Interviewer: What is the target, and where does the binder sit?

Designer: It is a bacterial cupin type-2 domain-containing protein. The site is a patch of strands and their adjoining loops.

Interviewer: The target sequence is: MTRARATFTVQIDNDRVKVTQWRFAPGAETGWHRHAMDYVVVPMTTGTLLLETPQGEFESPLQAGVSYMRPTGVEHNVVNANAHEFVFVEIELK

The starting minibinder, 65 residues long, is: GPPTQEEAEELVAEFLAYYEAGASSLPEELRERFRRAAEEAEEAGVDVPIRYNPETGRFRFTLVN

Backbone model:
């Protein structure tokens, strides 16, 4: 069984930042990926993301408007574990 | 015995450190500590932010932001 893929829109891409809005239908996923840049996540909705990682899985409860940052090297698959659409903005720092 | 809240928080913090470092695996000693903590909590009926699935061998943590 395969999950639907999240969609995304690149809003800014310049020599300092790349800003991408991600939109997840219920159960949708980014697909496995590794981050090459430090990045900030700004949730636009409140809910829980399920992250699959080489170290294990974790549930990350997020609140709309409450940003957080992760470093280069993070490798995971991000899944919308909510019964509703989840949206966040990702800001990669070049 | 089951972990205290403080001990469980320390284990989650250790997991987070390896995750943020982009490690490909966890040290075996740490994996064993996680498994024991999750199993002892389940046996005691104590709700902690660490679960272990013996069918898959995977851990599940709950982070607090």

How do they meet?

Designer: The binder's first helix lays F15 and Y19 against target F58, while its second strand pairs with the backbone of target E57 and E59. All structures and outcomes here come from computed predictions, not measurements.

Interviewer: What do the binder mutations F15I and Y19Q do?

Designer: Predicted binding is reduced. F15 touched target Q55 and F58, and Y19 hydrogen-bonded to target H76. The variant has no reliable placement, perhaps because both aromatic rings are gone.

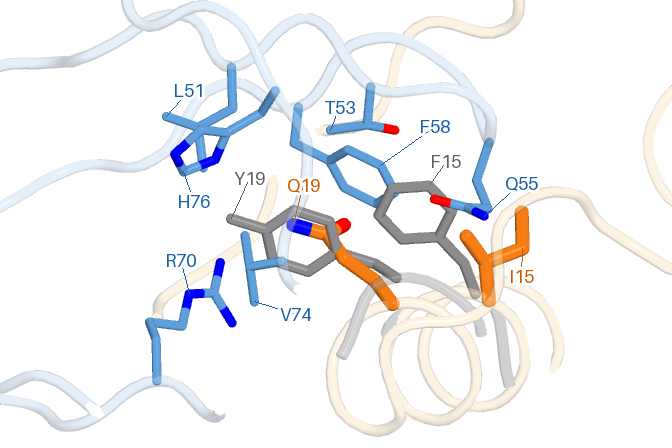
Y19Q and F15I, with old side chains gray, new ones orange and target residues, including F58 and H76, blue. The close-ups each come from a single predicted structure, whose polar contacts are dashed; only those that persist from model to model count as bonds in the text.

Interviewer: And Y19A with F59K and F61Y?

Designer: The modelled interaction gets much weaker, and its geometry is uncertain. Binder F59 and F61 bonded through their backbones, so losing the Y19 ring is a plausible cause, though it is not isolated.

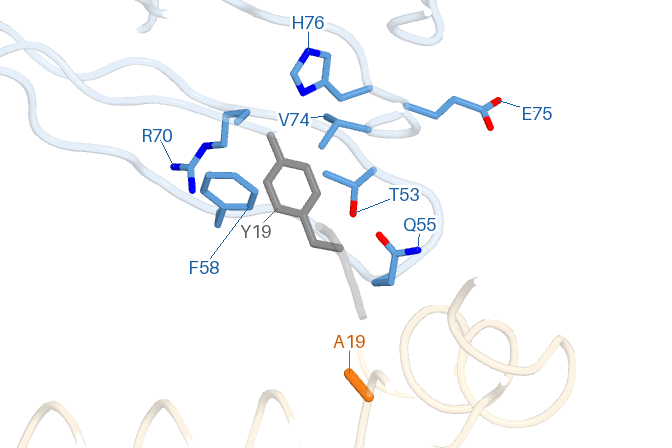
Y19A, laid onto the earlier pose, near target F58, V74 and H76.

Interviewer: What about E20F and N65V?

Designer: This is a poorer predicted binder, with no dependable pose. Phenylalanine cannot reproduce E20's salt bridge to target R70, and valine lacks the amide that suited N65 to hydrogen bonding with target S60 and P61.

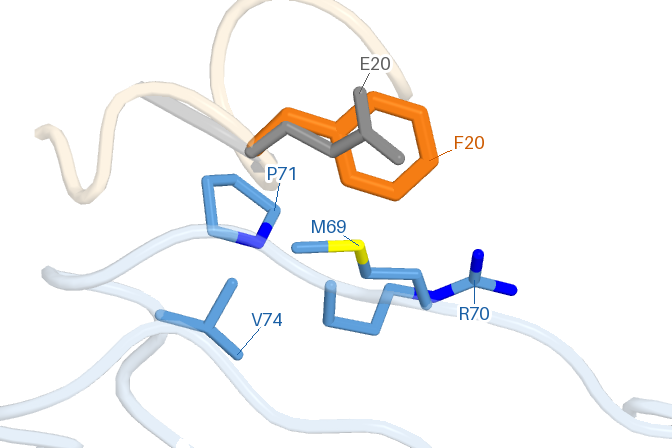
E20F beside target R70 and P71.

Interviewer: How do Y18W and L63R fare?

Designer: Predicted binding drops. Y18 only grazed target Q55, whereas L63 rested against target F58. A charge may suit that ring less well than leucine does, but the new contacts are unresolved.

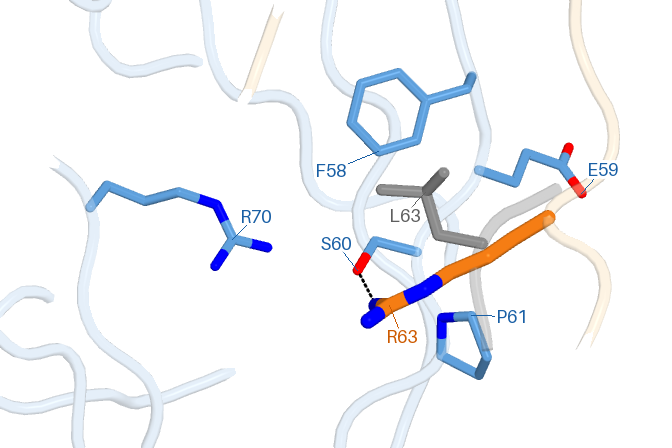
L63R near target F58, E59 and S60.

Interviewer: What happens with F15M, A23D and R58T?

Designer: Predicted binding is improved, and this variant becomes the current lead. M15 still touches target Q55 and F58, D23 keeps the backbone bond to Q55, and T58 makes no lasting contact. Binder Y19 now reaches target L51 and Q55, and binder F61 meets F58. Flexible methionine may let them settle closer, though any of the mutations could contribute.

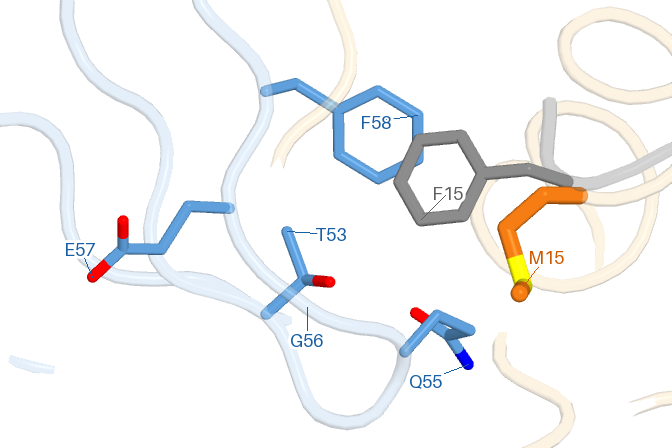
F15M beside target Q55 and F58.

Interviewer: And M15A with L16F?

Designer: The modelled interaction gets much stronger, so both are carried forward. A15 gives up target Q55 but keeps F58. Where L16 only brushed target F58 and R70, F16 lies against both. An aromatic ring suits such partners, and the smaller neighbour may make room for it.

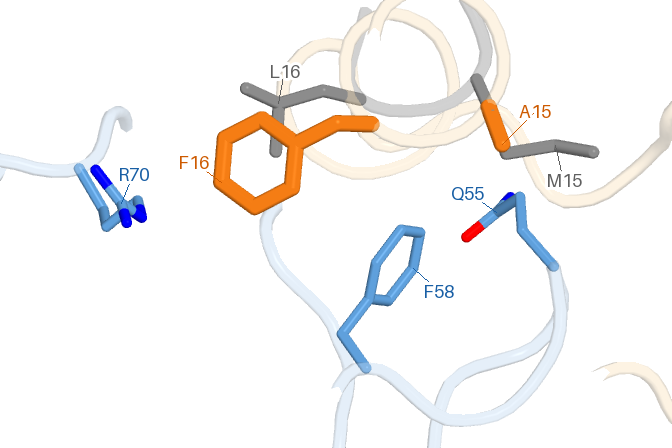
M15A and L16F with target Q55, F58 and R70.

Interviewer: What about A15F and F16L?

Designer: Predicted binding falls sharply. F15 regains target Q55, but L16 loses target R70 and scarcely reaches F58. The ring appears more useful at position 16 than at 15.

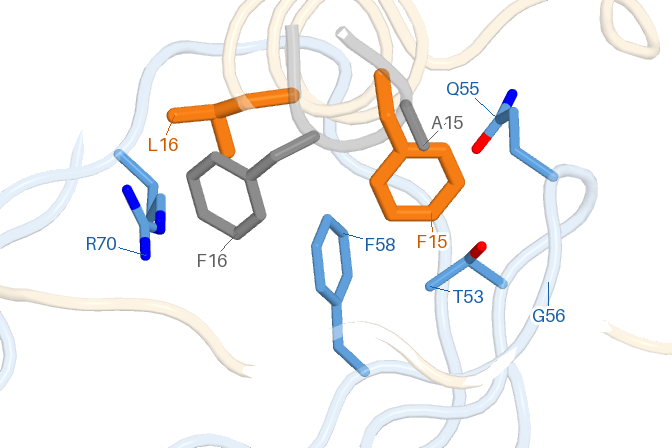
A15F and F16L near target Q55, F58 and R70.

Interviewer: What do Y19L and F59Y give?

Designer: A poorer predicted binder. Y59 preserves the backbone bond to target E57, but L19 loses target L51 and H76, hydrogen bond included. Binder E20's salt bridge also goes, and new polar contacts with target E57 and E59 apparently do not compensate.

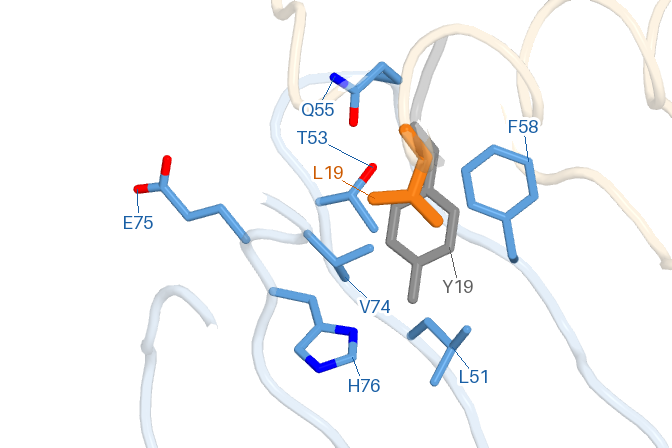
Y19L among target L51, F58, V74 and H76.

Interviewer: How about Y18S and L63Y?

Designer: Predicted binding is greatly reduced. In the current lead, Y18 meets target Q55, and L63 meets target F58 and S60. Tyrosine may fit badly at 63, but without a trustworthy pose that is conjecture.

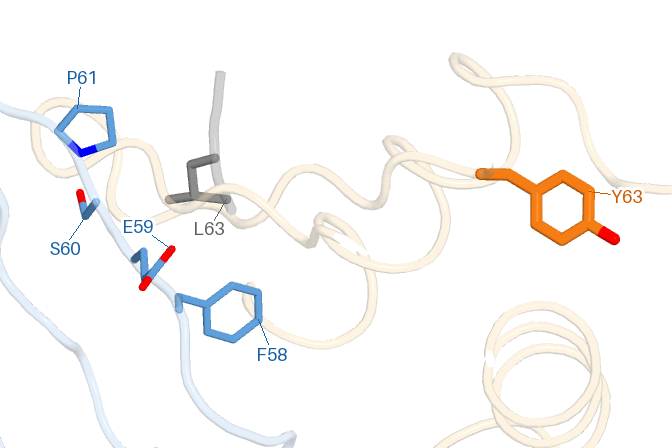
L63Y, laid onto the earlier pose, beside target F58 and S60.

Interviewer: And E20W with F59K?

Designer: The modelled interaction is far weaker, with no settled arrangement. Tryptophan removes the charge that paired with target R70, while lysine might disturb the binder strand that bonded to target E57.

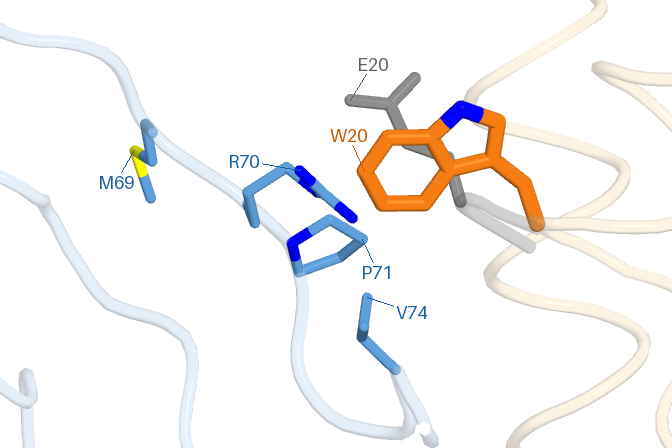
E20W near target R70 and P71.

Interviewer: What comes of A15D and E20I?

Designer: A much poorer predicted binder, which cannot be placed reliably. Both mutations plausibly mismatch their surroundings, adding a charge beside target F58 and removing one opposite target R70.

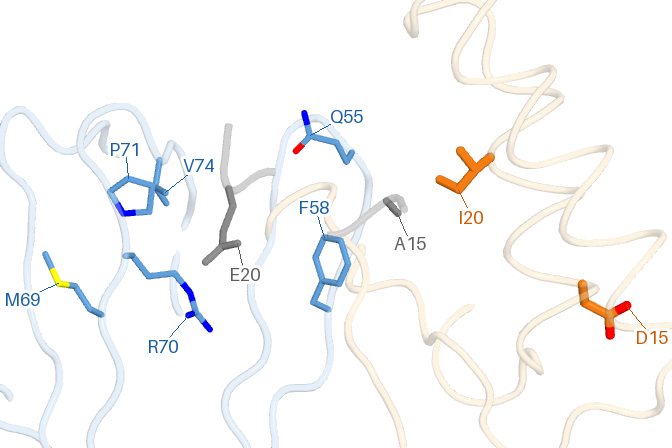
E20I and A15D, laid onto the earlier pose, with target F58 and R70.

Interviewer: What about A15Y, D23T and L63F?

Designer: Predicted binding drops steeply. A15 and L63 both touched target F58, so larger rings might crowd it. The pose is too uncertain to tell whether T23 keeps the backbone bond to target Q55.

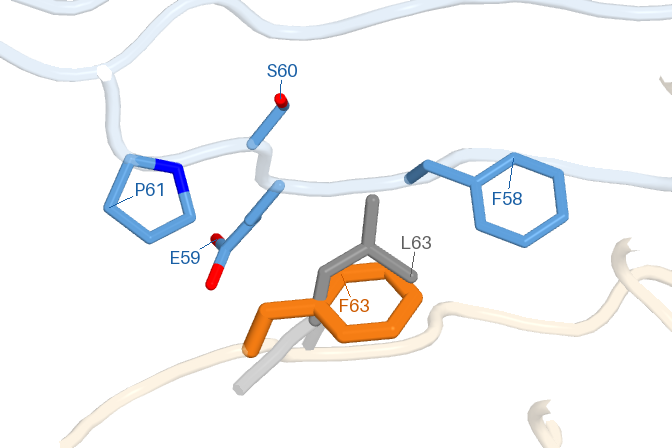
L63F beside target F58 and S60.

Interviewer: And Y19V with S25F?

Designer: The modelled interaction gets weaker. V19 retains target T53, Q55 and F58 but loses L51, V74 and H76, presumably for lack of length and a hydroxyl. S25 skimmed Q55, and F25 finds no steady partner.

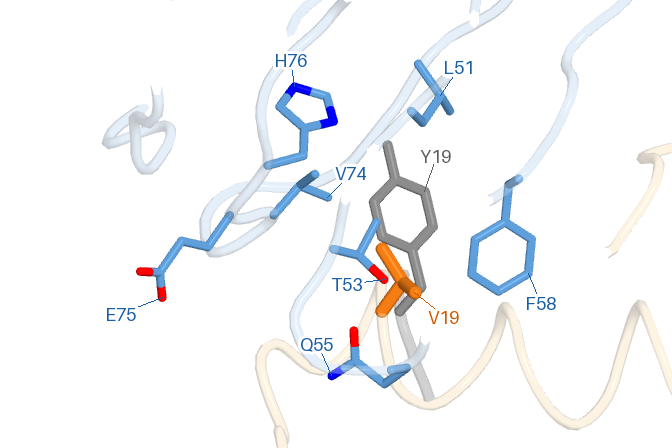
Y19V with target L51, T53, V74 and H76.

Interviewer: How do V12I and A15R fare?

Designer: Predicted binding is much reduced. Position 12 still only grazes target F58, while R15 keeps F58 and adds a hydrogen bond to the backbone of target Q55. These contacts do not explain the loss, though confining a large charged group could be costly.

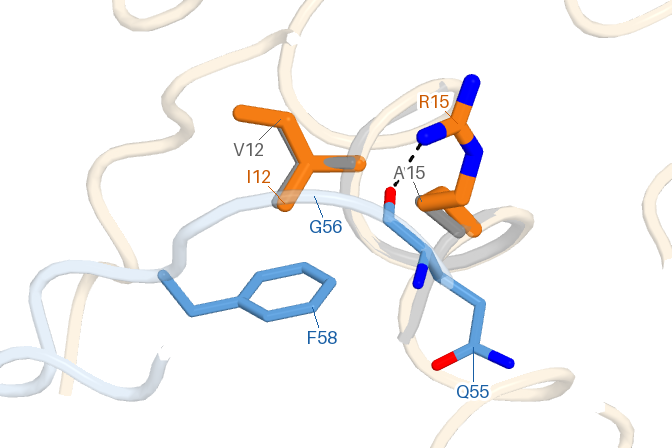
A15R and V12I near target Q55, G56 and F58.

Interviewer: What do Y18E and D23A do?

Designer: They give a better predicted binder, now the current lead. E18 touches target Q55 as tyrosine did, and A23 keeps the backbone bond, which needs no particular side chain. Binder S25 gains its own backbone bond to Q55 as binder Y19 loses touch with that residue. The new bond may help, but neither mutation can be credited alone.

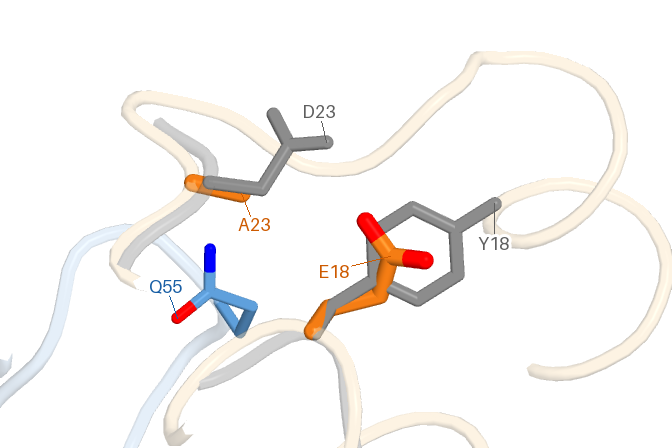
D23A and Y18E around target Q55.

Interviewer: And F16H with E18Q?

Designer: Predicted binding is reduced. Q18 still meets target Q55, but H16 holds only target F58 and loses R70. The smaller, more polar ring probably covers this patch less well.

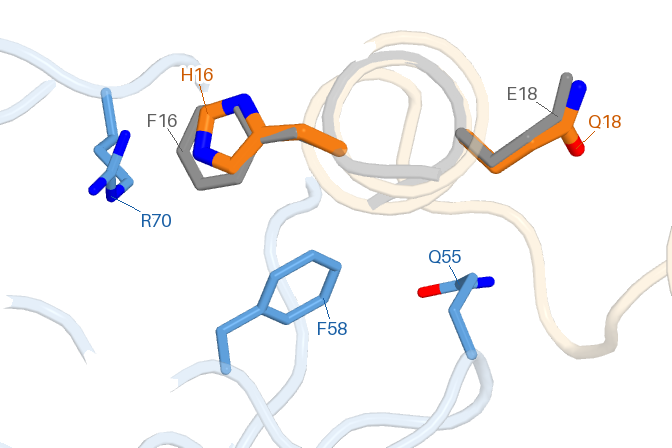
F16H and E18Q with target Q55, F58 and R70.

Interviewer: What about E20M and L63Q?

Designer: The modelled interaction gets far weaker, and the binder shifts. M20 loses target P71 and the salt bridge to R70. Binder Q63 leaves target F58, S60 and the E59 backbone, and just brushes target P61. Losing charge pairing and nonpolar contact together may explain the move.

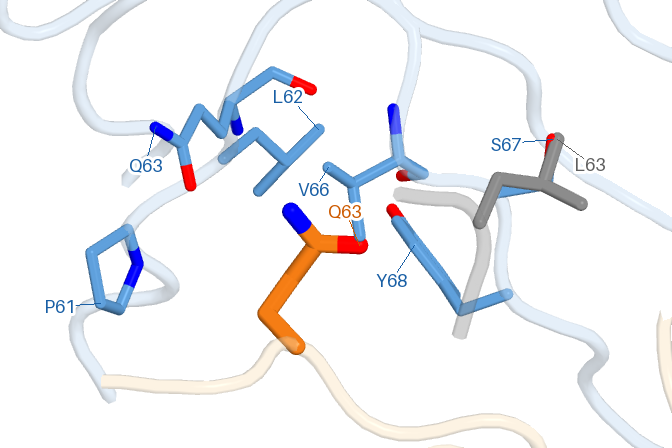
L63Q, with the old binder laid onto the new pose, near target P61, L62 and Y68.

Interviewer: Which design is best overall?

Designer: The variant carrying F15A, L16F, Y18E and R58T relative to the start. It is a far better predicted binder than the starting design, with a confidently modelled interface. Its sequence is: GPPTQEEAEELVAEAFAEYEAGASSLPEELRERFRRAAEEAEEAGVDVPIRYNPETGTFRFTLVN

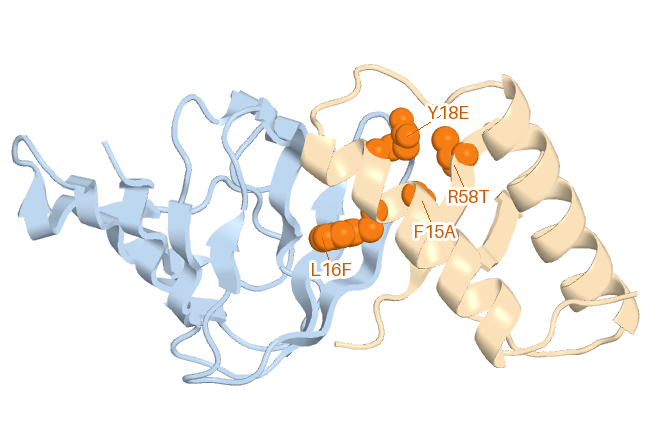
The final complex, with the target pale blue, the binder pale orange and side chains that differ from the start as orange spheres.

Interviewer: So what does this target want from a binder?

Designer: The predictions favor nonpolar contact around target F58, from a small alanine at binder position 15, phenylalanine at 16 and leucine at 63. They favor tyrosine at 19, which reaches target H76, and glutamate at 20, opposite target R70. Binder E18 and the backbone at 23 and 25 hold target Q55. Binder F59, F61 and L63 pair with the target's strand backbone, while binder R60 forms salt bridges with target E57 and E59.

Because the mutations come in groups, single-residue preferences are inferences. Still, the predictions argue against bulk or charge at 15, a smaller side chain at 16 or 19, losing the acid at 20, and polar or aromatic replacements at 63.